Designing a minibinder against Streptomyces elongation factor Tu

The target is elongation factor Tu from Streptomyces: MENDNVCGKLQIYSVEDRGPTHATCVVRCVGGVARTGHRFTASSAPDSFDENISITLTRIIRYGETVDFVDPPHNAKVDFSGEGVSVLERGVIVVSRTL

The starting binder is: SEIFKKGKKYEFNSDENNYEKQKEKLKEIVAELLGAEEKDIEVLDFIAEYKPEKDIIYAELFIKAKGEEYLVFAYFKRENGKYYLKVGDIYLLN

Modelled complex:
């Protein structure tokens, strides 16, 4: 069963830029709705989610413009903030919670 | 990295709602913009969505070309009974 209780699910295609607490990625939304301000954790960990990893989706860019959300099956360039950005790499899926 | 190119308008004399022709036209233009041959471009995904309120087809093309992967945002807009293609953002994916 798809995890219908998560807000958004983003697959990382590339990390365009990375600092210690910031990353810009190209992503595809593969579930739910990803919205700026939502917190995300990594879901591609082999054994479990790492609950210590929390990154915030701070900006979504589509067609050269900042937008409030992205939903499946669309792609976007996004900014994340947080110390957990170091885990981001191609193939990683990050997931959010609505509340 | 991002490759942003201010889009030239490309004439597209096509049947309405023919996404295969839209995909092939965008592939042709992207090949030109990248300096690549169409035969050397592998289409990994193509998404096209018609928005009736603006009479625009929004398109996203994911390709492999010249050993690299690219994500392209573009749209087809109807003007005077014909669709024209404009290429928006192109992202080089590493």
């Amino acid at each position: 069963m798809e995890n219908d209780n998560v807000c958004g699910k983003l697959q990382i295609y590339s990390v365009e830029d990375r600092g210690p607490t910031h990353a810009t990625c190209v992503v595809r939304c593969v579930g739910g709705v990803a919205r700026t301000g939502h917190r995300f954790t990594a879901s591609s960990a082999p054994d479990s989610f790492d609950e210590n990893i929390s990154i915030t989706l701070t900006r979504i860019i589509r067609y050269g413009e900042t937008v409030d959300f992205v939903d499946p099956p669309h792609n976007a360039k996004v900014d994340f903030s947080g110390e957990g950005v170091s885990v981001l790499e191609r193939g990683v899926i990050v997931v959010s919670r609505t509340l | 990295s991002e490759i942003f190119k201010k889009g030239k308008k490309y004439e597209f004399n096509s049947d309405e709602n023919n996404y295969e022709k839209q995909k092939e036209k965008l592939k042709e233009i992207v090949a030109e913009l990248l300096g690549a041959e169409e035969k050397d471009i592998e289409v990994l995904d193509f998404i096209a969505e018609y928005k009736p309120e603006k009479d625009i087809i929004y398109a996203e093309l994911f390709i492999k070309a010249k050993g690299e992967e690219y994500l392209v945002f573009a749209y087809f807009k109807r003007e005077n009974g014909k669709y024209y293609l404009k290429v928006g953002d192109i992202y080089l994916l590493n």

All structures and binding changes described here are computed predictions, not experimental observations.

1. Judge A74I+L92K, where binder Ala74 and Leu92 only graze target Tyr63 and Glu16, respectively: does predicted binding drop from the baseline, here the starting design? Yes, it drops sharply. The variant has no reliable binding pose, and such faint original contacts do not explain why.

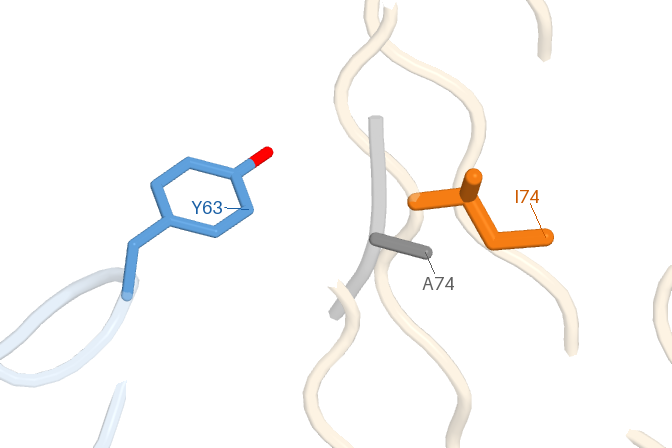
A74I beside target Tyr63, with the old side chain in gray, the new one in orange and the target in blue. Throughout, dashed lines are the polar contacts of just the one model drawn; the discussion ignores those that don't recur across predictions.

2. Binder Tyr91 rests against target Val26 and Lys77, and binder Leu93 against target Tyr13 and Val26. Is predicted binding gained or reduced with Y91F+L93F? Greatly reduced, with no convincing placement on the target. The missing hydroxyl at 91, the bulkier ring at 93, or both may spoil the fit.

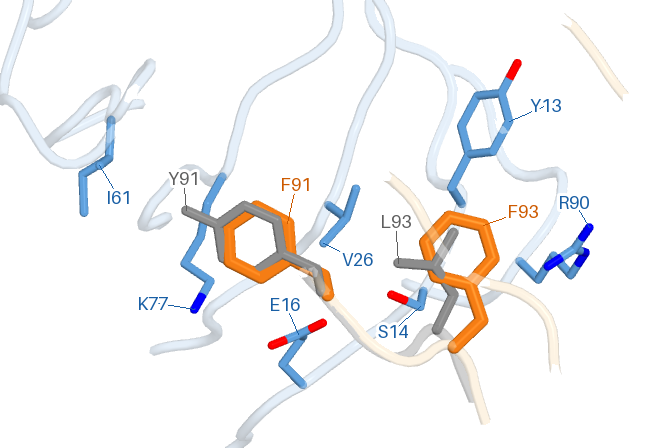
Y91F+L93F among target residues including Tyr13, Val26 and Lys77.

3. Does Y58W+Y91Q gain or lose affinity, given that binder Tyr58 lies against target Tyr63 and binder Tyr91 against target Val26 and Lys77? It loses much of its predicted affinity, and its pose is uncertain. Tryptophan may crowd the first patch, while glutamine offers the second no flat ring.

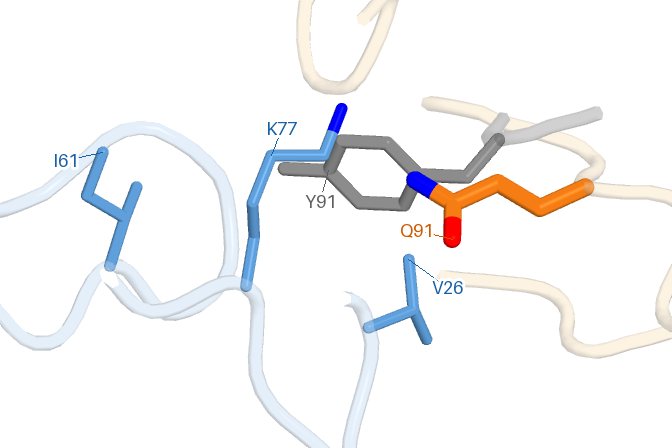
Y91Q with target Val26, Ile61 and Lys77.

4. Binder Ala74 brushes target Tyr63, while binder Leu93 covers target Tyr13 and Val26. Does A74Q+L93F raise, lower or preserve binding? It lowers predicted binding steeply, leaving no dependable pose. Both positions also feature in earlier losing pairs, so neither mutation can take the blame alone.

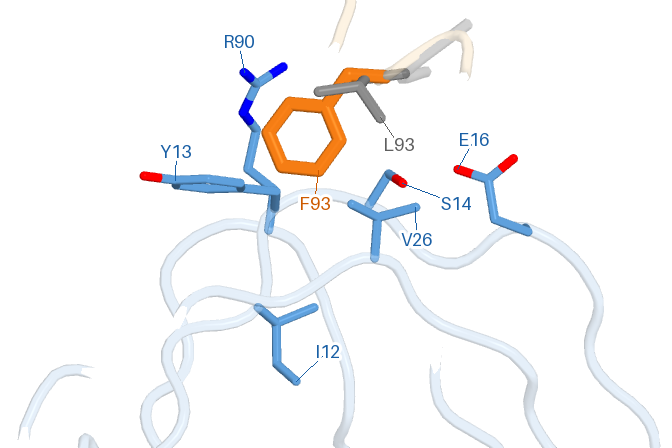
L93F overlaid on the earlier design's pose, near target Tyr13, Val26 and Arg90.

5. I need a binder at least as good as the baseline. Does D89S+N94Q clear that bar, when binder Asp89 has no steady partner and binder Asn94 skims target Ser14 and Arg90? Yes, it is predicted to match it, though a tie is not carried forward. Binder Gln94 adds a light touch on target Tyr13, and binder Glu2 gains a backbone hydrogen bond to target Glu16, without evident benefit.

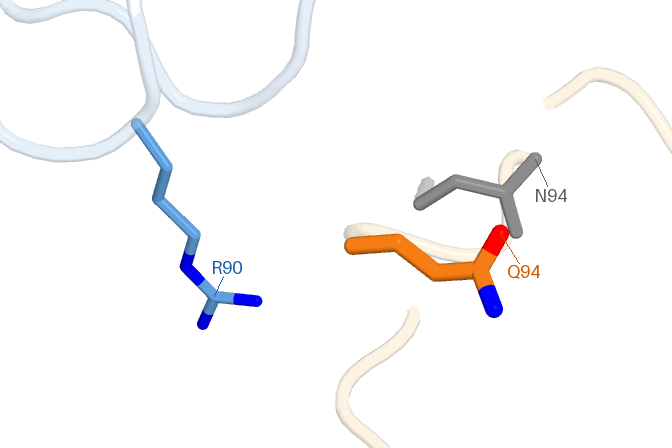
N94Q beside target Arg90.

6. Could you tell me whether D89T+L93T loses or gains affinity, as it replaces the binder's unengaged Asp89 and its leucine on target Tyr13 and Val26? Predicted affinity falls heavily, and no clear pose emerges. Since position 89 accepts serine, the likelier cause is Thr93, shorter and more polar than the leucine that fills this hydrophobic patch.

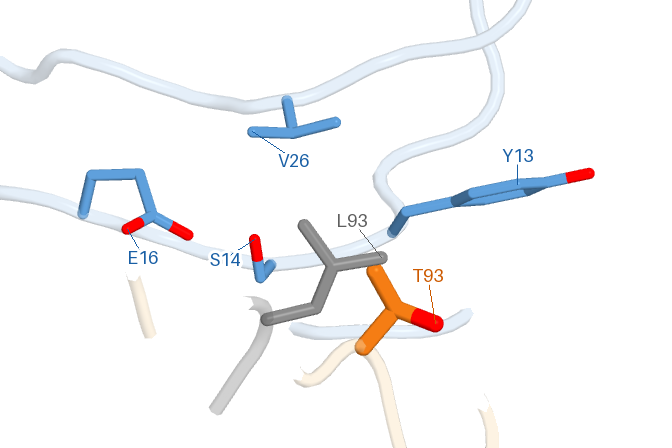
L93T with target Tyr13, Ser14, Glu16 and Val26.

7. Judge E69Q+L93N, which alters binder Glu69, salt-bridged to target Arg90, and binder Leu93, seated on target Tyr13 and Val26: does predicted binding drop? Yes, by a wide margin, and the binder cannot be placed reliably. Glutamine lacks the charge for a salt bridge and asparagine suits a greasy surface poorly, so either could contribute.

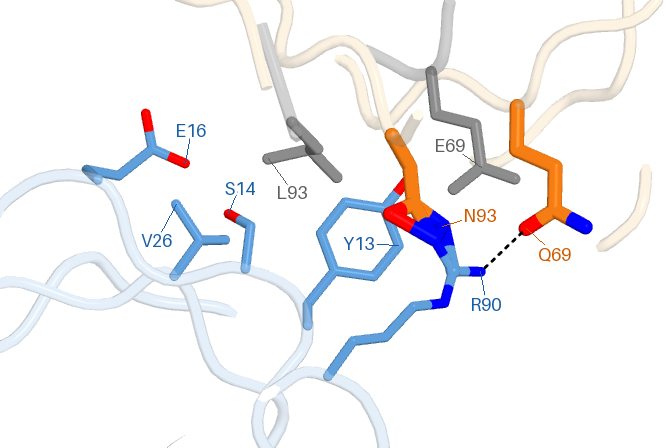
E69Q+L93N near target Tyr13, Val26 and Arg90.

8. Binder Glu60 forms a salt bridge with target Arg62 and hydrogen bonds with target His74 and Asn75, and binder Leu71 leans on that same asparagine. Is predicted binding gained or reduced with E60A+L71K? Severely reduced, with no trustworthy pose. Alanine cannot sustain the polar network, and lysine may add unwelcome positive charge nearby.

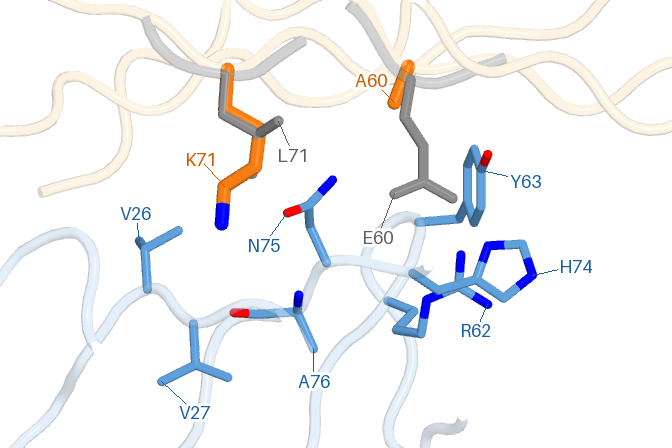
E60A+L71K overlaid on the earlier design's pose, near target Arg62, Tyr63, His74 and Asn75.

9. Does E2H+D89Q gain or lose affinity, when neither binder Glu2 nor Asp89 steadily touches the target? Neither; predicted affinity is conserved, and the baseline stays. Binder His2 grazes target Glu16, while binder Gln89 meets target Tyr63 and hydrogen-bonds to the backbone of target Gly64. Extra contacts need not bring a net gain.

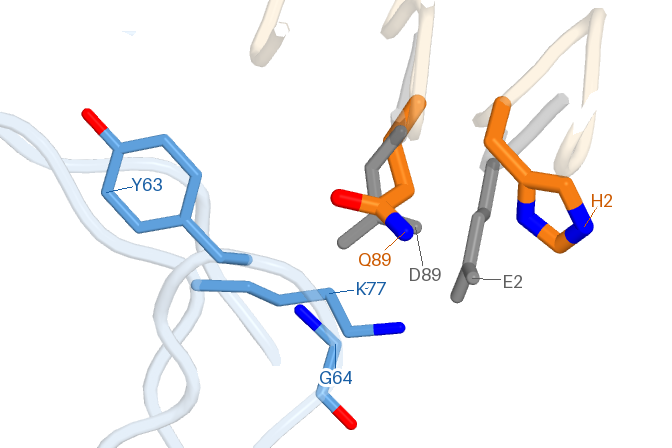
E2H+D89Q with target Tyr63, Gly64 and Lys77.

10. Binder Ala59, in the third strand, makes a backbone hydrogen bond to target Tyr63, while binder Lys86, in the fifth, has no lasting contact. Does A59F+K86Y raise, lower or preserve binding? It raises predicted binding and becomes the baseline. Binder Phe59 keeps the bond, Tyr86 stays off the target, and Glu2 gains a backbone hydrogen bond to target Glu16. That bond also appears in the neutral trial 5, so contacts explain little; perhaps one or both rings steady the binder's sheet.

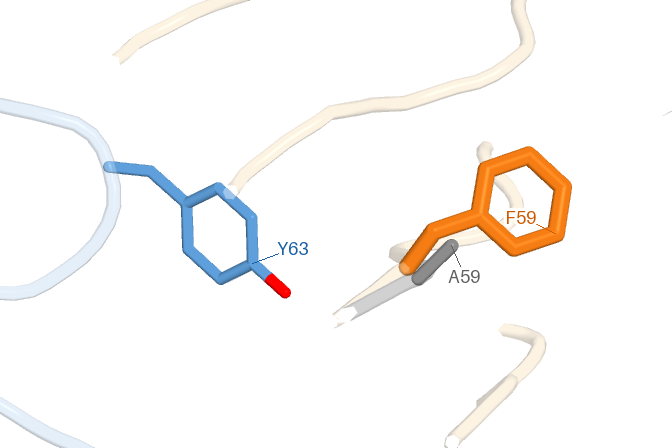
A59F beside target Tyr63.

11. Binder Lys8 has no stable target contact, and binder Phe62 just reaches target Tyr13. Is K8E+F62L at least as good as the baseline? Yes, it matches it in the prediction, but is not kept. Binder Leu62 retains the faint contact. The hydrogen bond from binder Glu49 to target His74 disappears, suggesting that it is dispensable.

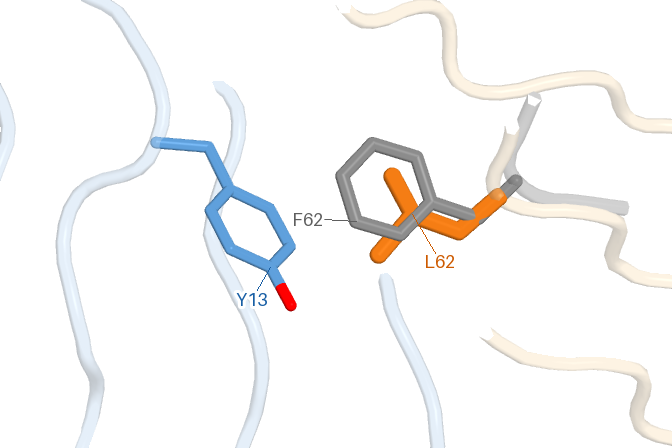
F62L beside target Tyr13.

12. Could you say whether N13D+K27I loses or gains affinity, with binder Asn13 in a loop and Lys27 in the helix, both off the interface? Neither gain nor loss is predicted, so the baseline stands. The new residues do not engage the target either, which probably explains the tie.

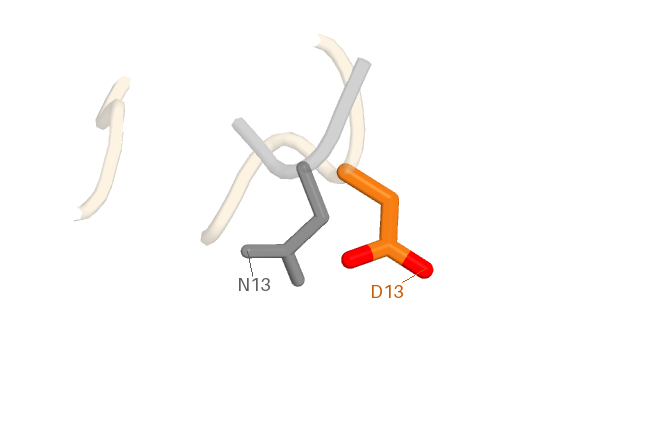
N13D, with no target residue close enough to be drawn.

13. Binder Glu60 engages target Arg62, His74 and Asn75, and binder Leu93, still on target Tyr13 and Val26, now has a backbone hydrogen bond to target Arg90. Judge E60I+L93N: does predicted binding drop? Yes, drastically, with no credible pose. A hydrophobic residue in a polar site and a polar residue on a hydrophobic patch are both plausible mismatches.

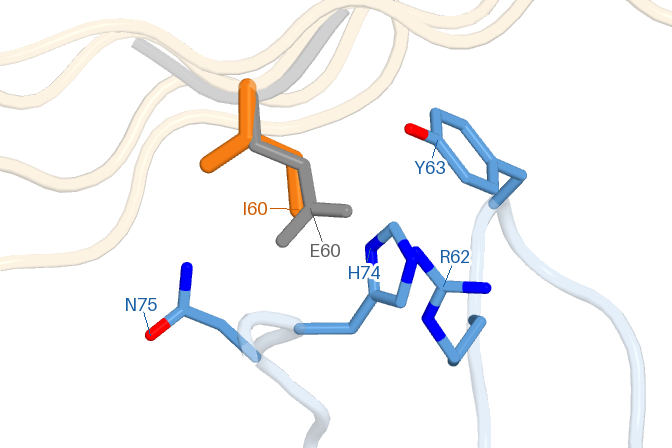
E60I overlaid on the earlier design's pose, with target Arg62, Tyr63, His74 and Asn75.

14. Binder Ser1 makes a backbone hydrogen bond to target Glu16, and binder Tyr58 presses on target Tyr63. Is predicted binding gained or reduced with S1F+Y58I? Strongly reduced. Binder Ile58 still meets that tyrosine, but Phe1 loses contact, and the backbone bonds from binder Glu2 and Leu93 to target Glu16 and Arg90 vanish. Isoleucine may be a poor substitute for a ring, though the altered N-terminus could also matter.

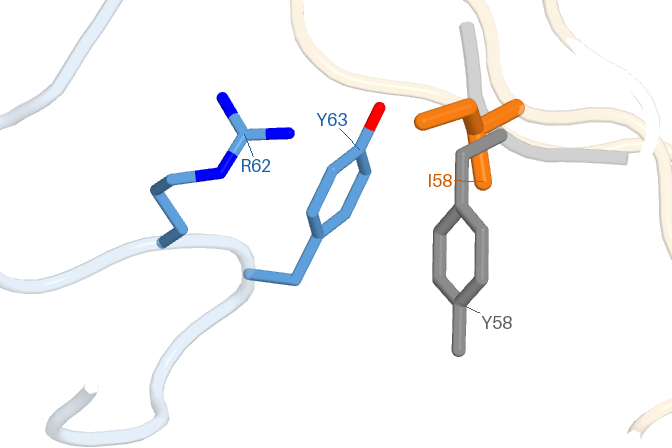
Y58I with target Arg62 and Tyr63.

15. At the binder's ends, Ser1 has its backbone bond to target Glu16 and Asn94 brushes target Ser14 and Arg90. Does S1K+N94L gain or lose affinity? Neither; computed affinity holds, and the baseline is unchanged. Both replacements keep those contacts, which seem to depend little on these side chains. Binder Leu93 slips off target Val26 at no apparent cost.

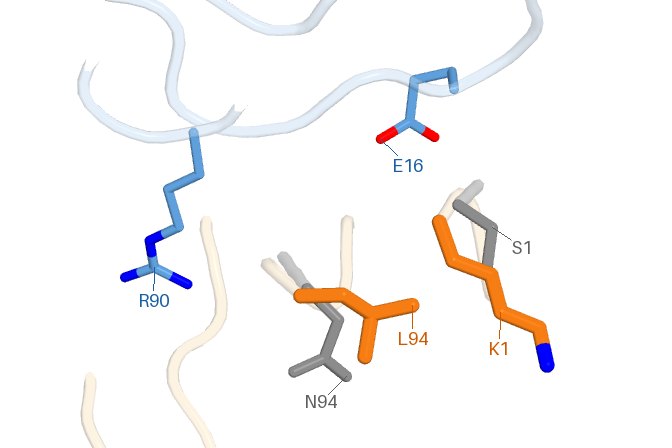
S1K+N94L with target Glu16 and Arg90.

16. Does S1G+E60D raise, lower or preserve binding, given binder Ser1's bond to target Glu16 and binder Glu60's network with target Arg62, His74 and Asn75? It lowers predicted binding greatly. Binder Asp60 holds on to target Arg62 and Asn75 and adds a hydrogen bond to Tyr63, but loses His74. Binder Gly1 only skims target Glu16, and binder Leu93 leaves target Val26. Aspartate may be too short for the whole network, although glycine could share the blame.

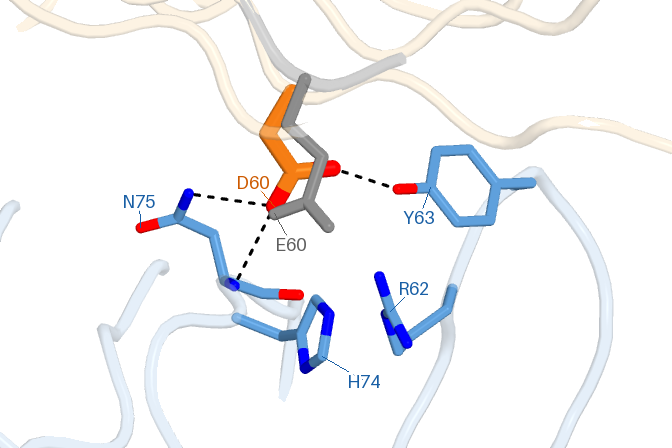
E60D with target Arg62, Tyr63, His74 and Asn75.

17. Binder Glu68 and Gly88, in the fourth and fifth strands, lack steady target contacts. Does E68K+G88K clear the bar set by the baseline? Yes, it surpasses it in predicted binding and is carried forward. Binder Lys88 lies against target Tyr63, and binder Asp89 hydrogen-bonds to the backbone of target Gly64. Binder Lys68 remains unengaged, and Glu2 loses its bond to target Glu16. Lysine's long chain and positive tip suit an aromatic ring, which may explain the gain, but neither mutation is tested alone.

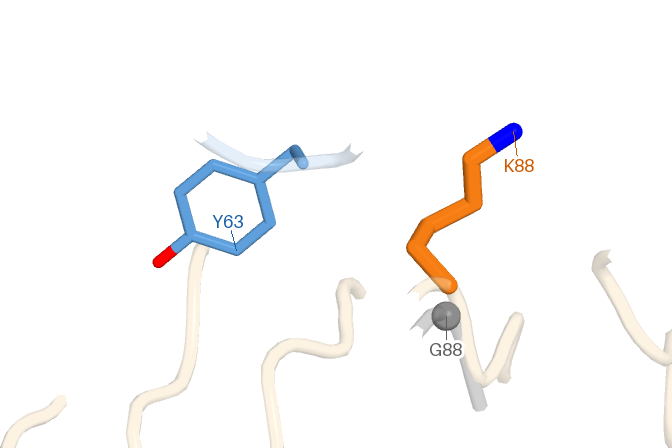
G88K beside target Tyr63.

18. Binder Glu60 links target Arg62, His74 and Asn75, and binder Glu69 pairs with target Arg90. Could you tell me whether E60D+E69D loses or gains affinity? It loses a great deal of predicted affinity and has no reliable pose. Both charges survive on shorter side chains, suggesting that reach matters at one or both sites.

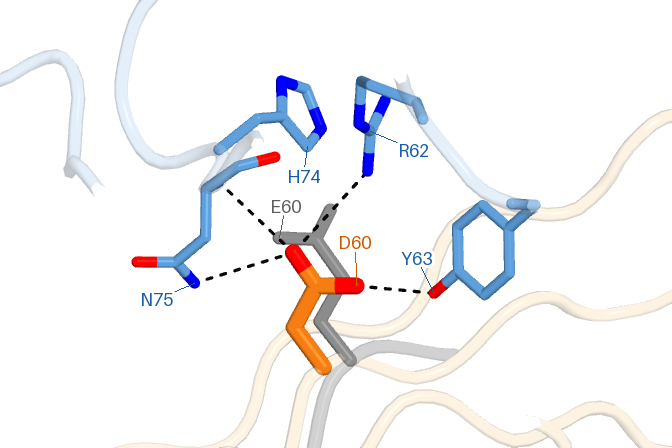
E60D among target Arg62, Tyr63, His74 and Asn75.

The best design, from trial 17, carries A59F+E68K+K86Y+G88K and is predicted to bind far better than the start, with a confidently modelled interface: SEIFKKGKKYEFNSDENNYEKQKEKLKEIVAELLGAEEKDIEVLDFIAEYKPEKDIIYFELFIKAKGKEYLVFAYFKRENGKYYLYVKDIYLLN

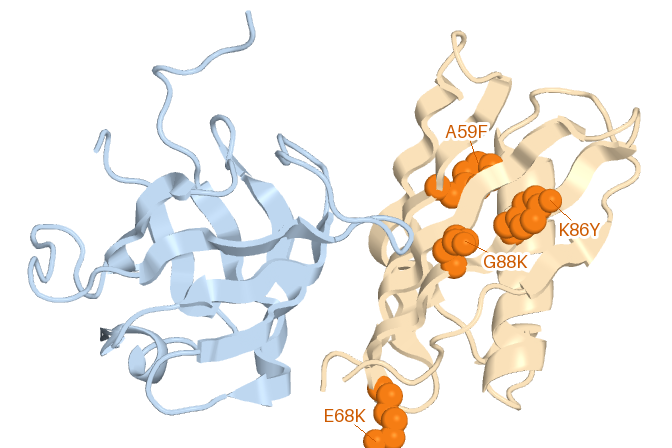
The whole final complex, with the target in pale blue, the binder in pale orange and the side chains changed by A59F+E68K+K86Y+G88K as orange spheres.

What does this target want from a binder? The predictions favor a sheet that presents glutamate at binder position 60 to target Arg62, His74 and Asn75, with binder Glu69 and the untested Asp45 pairing with target Arg90 and Arg28. They favor surrounding target Tyr63 with binder Tyr58, Phe73 and Lys88 and a backbone bond from Phe59, and covering target Tyr13, Val26 and Lys77 with binder Leu93 and Tyr91. Binder Tyr86 and Lys68 belong to the improving pairs despite making no steady contact.

The predictions disfavor shortening or neutralizing the binder's glutamates at 60 and 69, making Leu93 polar or aromatic, replacing Tyr58 or Tyr91, and enlarging Ala74, though each warning rests on paired mutations. Binder positions 89 and 94 appear more forgiving.